The target is a TlpA family protein disulfide reductase from Neolewinella litorea, possibly just one domain of it. The site lies near its C-terminus, where a strand runs beside a helix bearing both charged and hydrophobic side chains.

Target sequence: MVFVNFWAEWCPPCLAEMPGIDRLYRDFADDERVAFLLVNVDADFRKGREWVERRGFAFPIYHLRGPLPGELEATSLPTTYVLGPAGEVLLVHRGMADYDTREFRERLDHLADEVAGAR

Starting nanobody, numbered sequentially rather than by an antibody scheme: QVQLVESGGGLVQAGGSLRLSCAASRRLFRFLNMAWFRQAPGKEREFVAKISSSGGSTTYGDSVKGRFTISRDNAEYLVYLQMDSLKPEDTAVYYCAASVYLDAPSAAEEYQYWGQGTQVTVSS

All structures and outcomes here are computed, not measured in an assay. Initially, the binder's CDR1 rests against the helix, while CDR3 pairs with the strand through backbone hydrogen bonds from Val100 and Leu102 to target Val92. Each step alters the best binder so far, the incumbent, and is judged against it.

The first step, R27D/F31I, is predicted to destabilize the complex. Binder Arg27 formed a salt bridge with target Glu88, and Phe31 lay against target His110, Leu111 and Glu114. The variant has no reliable pose to inspect, but an aspartate near those glutamates could be repelled.

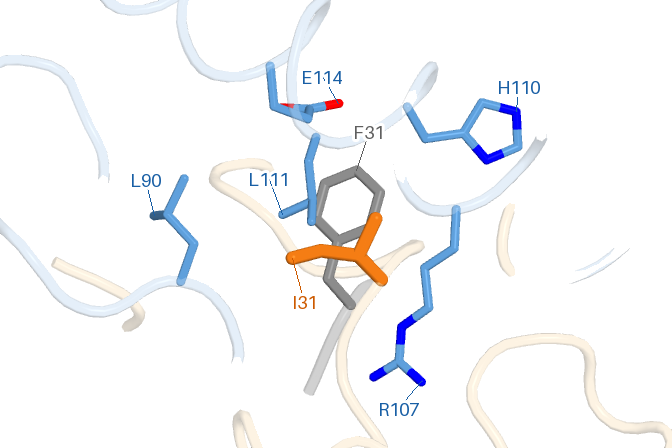
F31I near target Arg107, His110, Leu111 and Glu114, with the old side chain gray, the new one orange and target residues blue. Throughout, dashed lines are the polar contacts of just the one model drawn; the discussion ignores those that don't recur across predictions.

S53A/L102I is strongly disfavored by the calculation. Binder Ser53 only grazed target Arg107, whereas Leu102 nestled among target Leu91, His93 and Phe104. Isoleucine branches closer to the backbone and may fit poorly, though the model cannot place this variant with confidence.

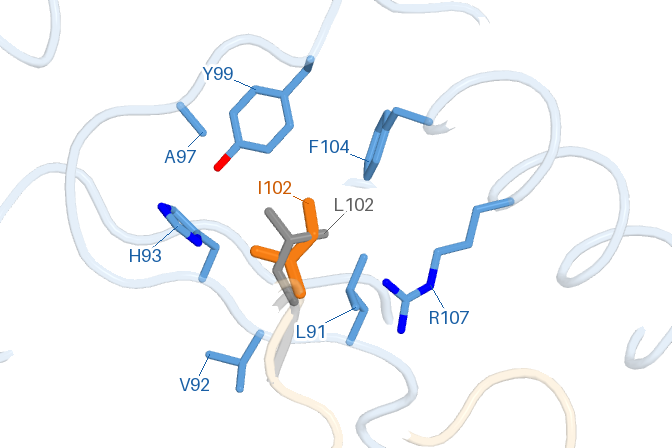
L102I among target Leu91, Val92, His93 and Phe104.

L28F/Y101H is predicted to stabilize the complex and becomes the incumbent. Binder Phe28 keeps leucine's contacts with target Leu90 and Glu114, reaches Leu111 and Val115, and adds a backbone hydrogen bond to Glu114. The ring plausibly fills this hydrophobic patch better. Binder His101 preserves tyrosine's contacts with target Val92 and Arg94, and binder Glu110 gains a salt bridge to Arg94.

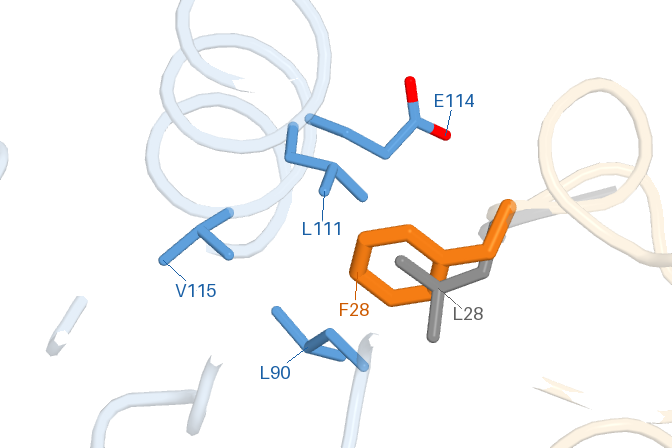
L28F beside target Leu90, Leu111, Glu114 and Val115.

The calculation favors F31T/S53D, and both changes carry forward. Binder Asp53 forms a salt bridge with target Arg107, which serine hardly reached. The smaller Thr31 gives up target Glu114 but retains His110 and Leu111, and its backbone bonds to Arg107. Binder Arg30 also gains a salt bridge to target Asp113, so the benefit has several possible sources.

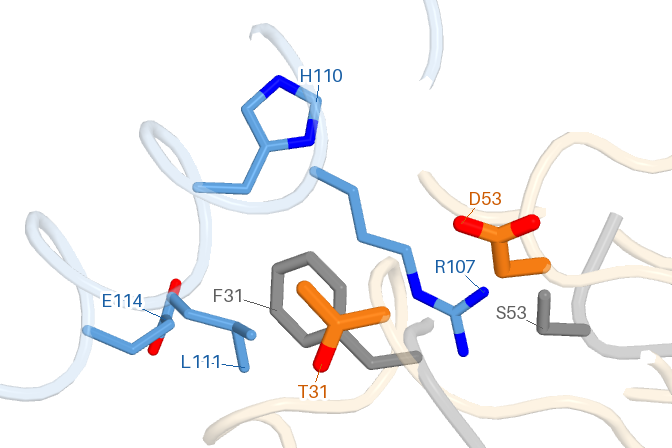
F31T/S53D with target Arg107, His110, Leu111 and Glu114.

D53S/L102E is predicted to destabilize the complex severely. It removes the binder's acidic partner for target Arg107 and puts a charge where leucine met target His93 and Phe104. No dependable pose emerges, but burying a carboxylate there would probably be costly.

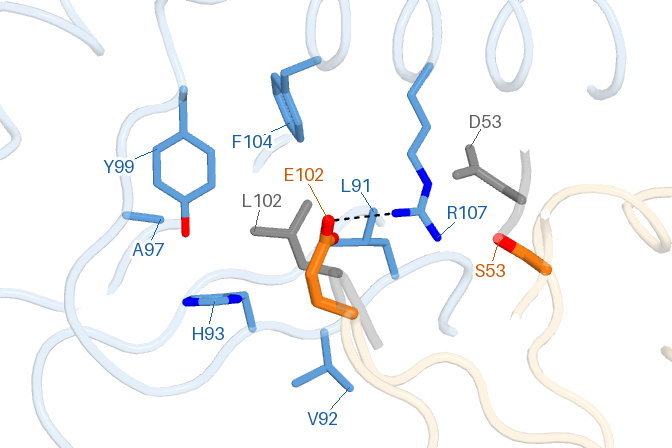
L102E/D53S near target His93, Phe104 and Arg107.

R30N/H101D is disfavored. Binder Asn30 hydrogen-bonds to target His110 and Glu114 but lacks arginine's salt bridge to Asp113. Binder Asp101 only brushes target Val92 and Arg107, both of which histidine engaged. Binder Phe28 also slips off target Leu111, suggesting that the new bonds come at the expense of packing.

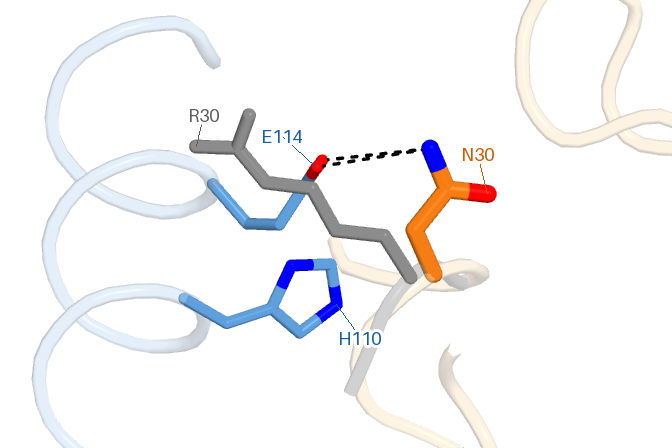
R30N near target His110 and Glu114, with the old binder overlaid on the new pose.

With F28W/T31I, the complex is predicted to be less stable. Binder Trp28, despite its size, loses target Leu111 and the backbone bond to Glu114. Binder Ile31 touches target Leu90 and Leu111 but leaves His110 and Arg107. Extra hydrophobic bulk seems to unseat the loop.

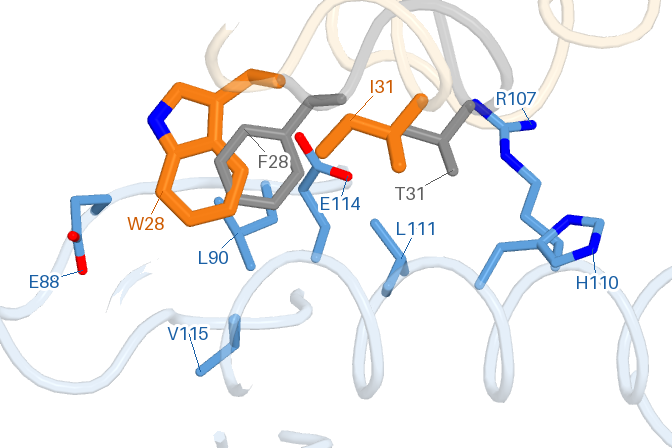
F28W/T31I around target Leu90, Arg107, His110, Leu111 and Glu114.

The calculation heavily disfavors R30H/N33Q. Binder His30 still touches target His110 but has no salt bridge to Asp113, and Gln33 loses asparagine's faint contact with target Arg107. The backbones of binder Thr31, His101 and Leu102 all release Arg107, which may explain the size of the penalty.

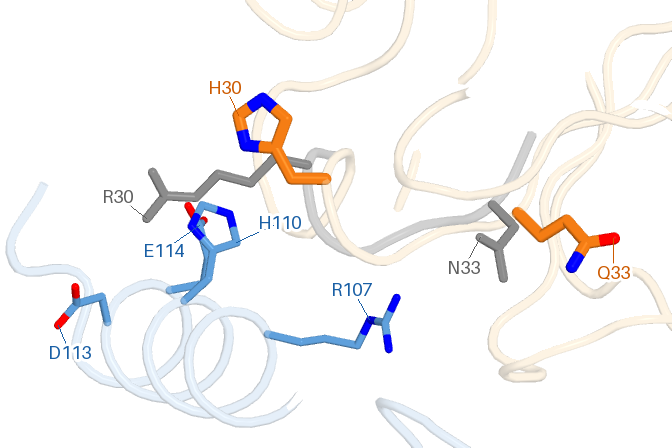
R30H/N33Q with target Arg107, His110, Asp113 and Glu114.

R26G/R27E is predicted to destabilize the complex. Binder Arg26 was only marginally in contact, but Arg27 lay against target Glu114 and bonded to its backbone. Glu27 retains only target Ala118, and the binder's bridge to target Asp113 disappears. This acidic end of the helix probably prefers positive neighbors.

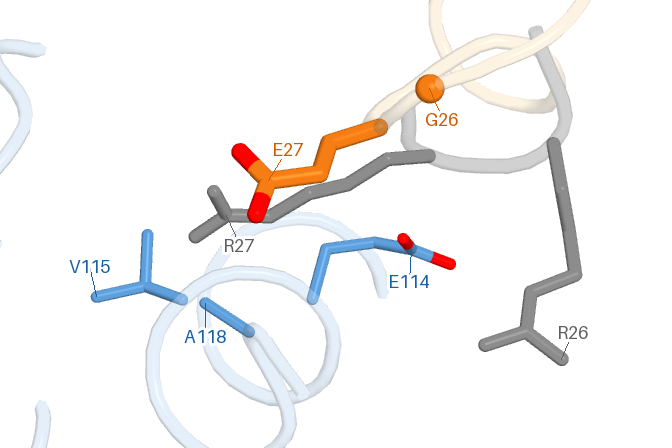
R27E/R26G near target Glu114, Val115 and Ala118.

A large predicted destabilization follows F28S/T31F. Binder Ser28 keeps the backbone bond to target Glu114 but none of the ring's packing on Leu90, Leu111 and Val115. Binder Phe31 merely reproduces threonine's contacts, so the vacated hydrophobic patch is a likely cause.

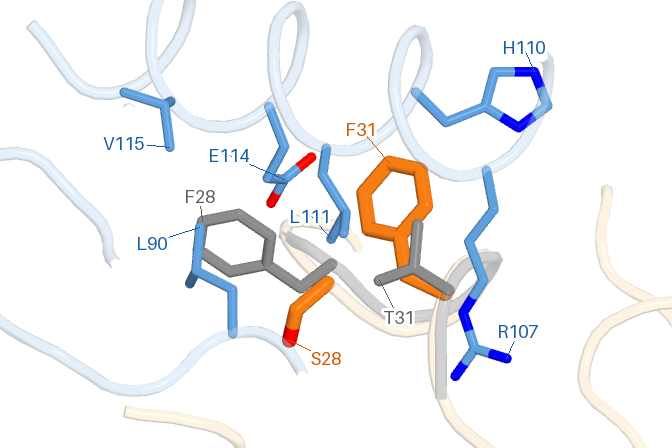
T31F/F28S with target Leu90, Arg107, His110, Leu111 and Val115.

V100R/H101N is disfavored by the calculation. Binder Arg100 keeps the strand pairing and adds a salt bridge to target Glu71 and a bond to the Val89 backbone, while Asn101 loses histidine's packing on target Val92. The contacts alone do not explain the result, though added polar bonds may not repay the cost of shedding water.

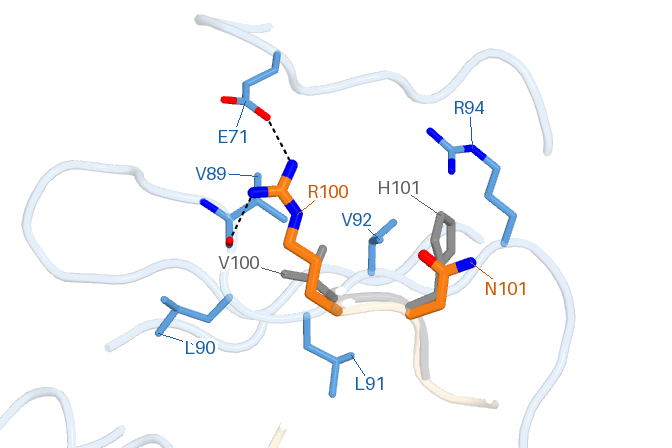
V100R/H101N near target Glu71, Val89, Leu90 and Val92.

N33R/E110P is predicted to destabilize the complex sharply. Binder Arg33 brings a positive charge close to target Arg107, and Pro110 loses glutamate's slight contact with target Arg94. Binder Phe28 shifts off target Leu111 toward Pro85 and Glu88. Repulsion, proline's rigidity or both could be responsible.

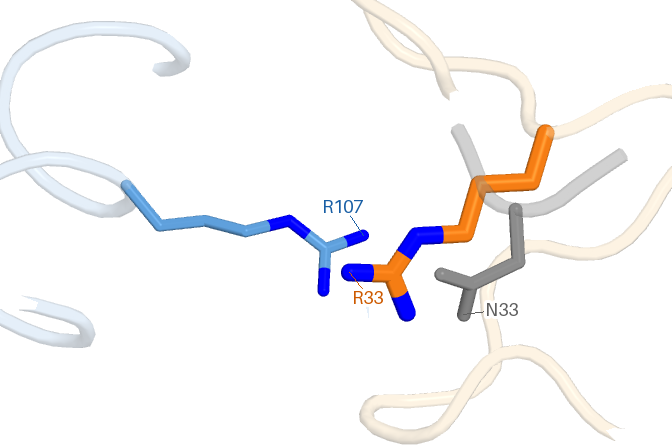
N33R beside target Arg107.

F28H/D103E is strongly disfavored. Binder His28 holds target Leu90 and Glu114 but loses Leu111 and Val115, suggesting that a smaller, polar ring cannot replace phenylalanine. Binder Glu103 drops aspartate's light touch on target His93.

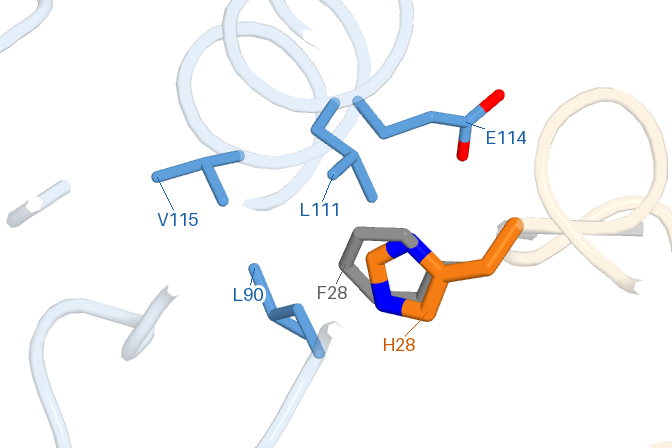
F28H with target Leu90, Leu111, Glu114 and Val115.

The calculation disfavors T31F/G56S. Binder residue 56 makes no lasting contact in either form. Binder Phe31 adds target Glu114 to threonine's partners, but Arg30 loses its bridge to target Asp113, and Asp53 and His101 each lose a contact with target Arg107. The ring may be displacing its neighbors.

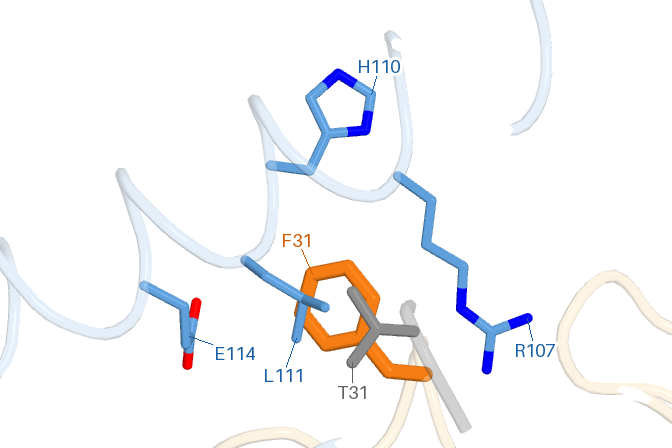
T31F near target Arg107, His110, Leu111 and Glu114.

R27H/R30S is predicted to destabilize the complex. Binder His27 keeps target Ala118 but loses Glu114, while Ser30 scarcely reaches target His110 and has no bridge to Asp113. The arginines' length and charge appear better suited to this surface.

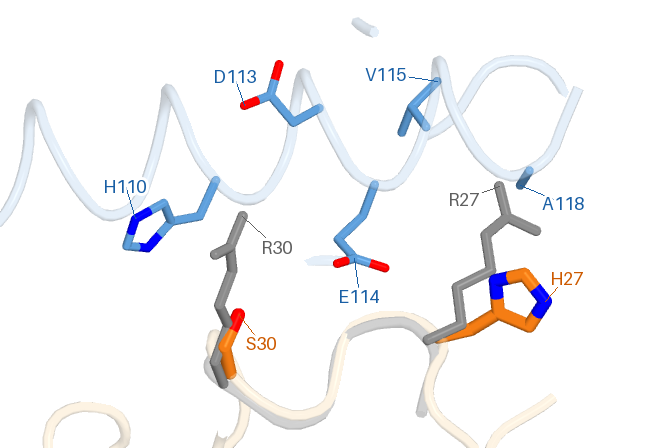
R27H/R30S along target His110, Asp113, Glu114 and Ala118.

D53W/D103N is favored by the calculation and replaces the incumbent. Binder Trp53 gives up the salt bridge to target Arg107, but lies across target Glu103, Glu106, Arg107 and His110 and hydrogen-bonds to Glu103. Binder Asn103 grazes target His93 as aspartate did. Binder Leu102 gains target Tyr99, although Arg30 loses its bridge to target Asp113. The indole's broad coverage is the likeliest benefit, but it is not tested alone.

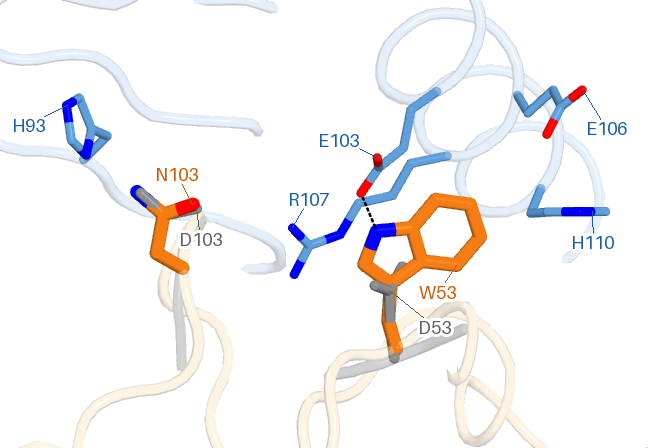
D53W/D103N with target His93, Glu103, Glu106, Arg107 and His110.

W53S/S99D is predicted to destabilize the complex greatly. Binder Ser53 keeps only a faint contact with target Arg107, and Phe28 loses target Leu111. Binder residue 99 has no persistent target contact before or after. This fits an important role for tryptophan, though the new charge could also disturb CDR3.

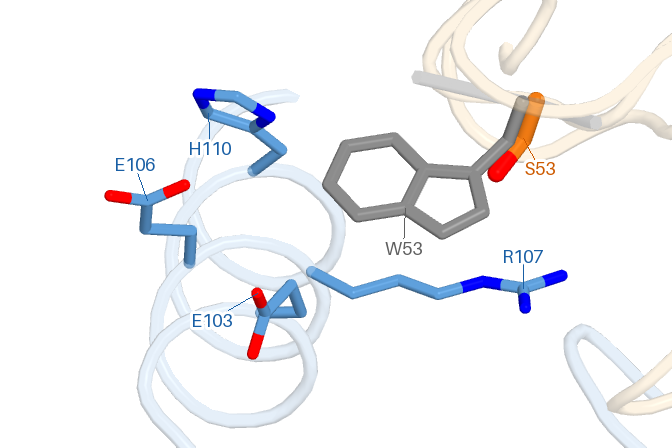
W53S near target Glu103, Glu106, Arg107 and His110.

The best design is therefore the one produced by D53W/D103N. It differs from the start by L28F/F31T/S53W/Y101H/D103N and is predicted, with a confidently modelled interface, to form a far more stable complex.

Final sequence: QVQLVESGGGLVQAGGSLRLSCAASRRFFRTLNMAWFRQAPGKEREFVAKISWSGGSTTYGDSVKGRFTISRDNAEYLVYLQMDSLKPEDTAVYYCAASVHLNAPSAAEEYQYWGQGTQVTVSS

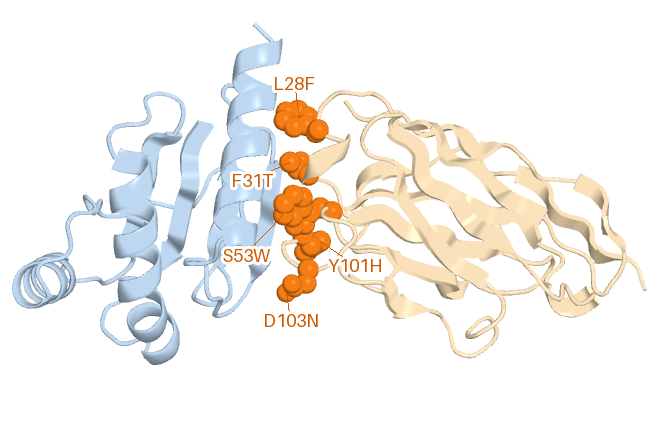
The whole final complex, with the target pale blue, the binder pale orange and side chains that differ from the start as orange spheres.

Because changes came in pairs, individual preferences remain inferences. Along the helix, the predictions favor phenylalanine at binder position 28 to cover target Leu90, Leu111 and Val115, a compact threonine at 31 beside target His110, and tryptophan at 53 across target Glu103, Glu106, Arg107 and His110. They also favor long, basic arginines at binder 27 and 30. Along the strand, they favor binder Val100 and Leu102 pairing with target Val92, His101 packing on it, and the leucine side chain tucked against target His93 and Phe104. Target Arg107 ties the loops together, bonding to the backbones of binder residues 31, 101 and 102.

The predictions argue against acids at binder 27, 101 or 102, isoleucine at 102, polar or oversized side chains at 28, extra bulk at 31, and longer or positive side chains at 33. Additional salt bridges or hydrogen bonds seem worth little to the calculation when they cost close packing.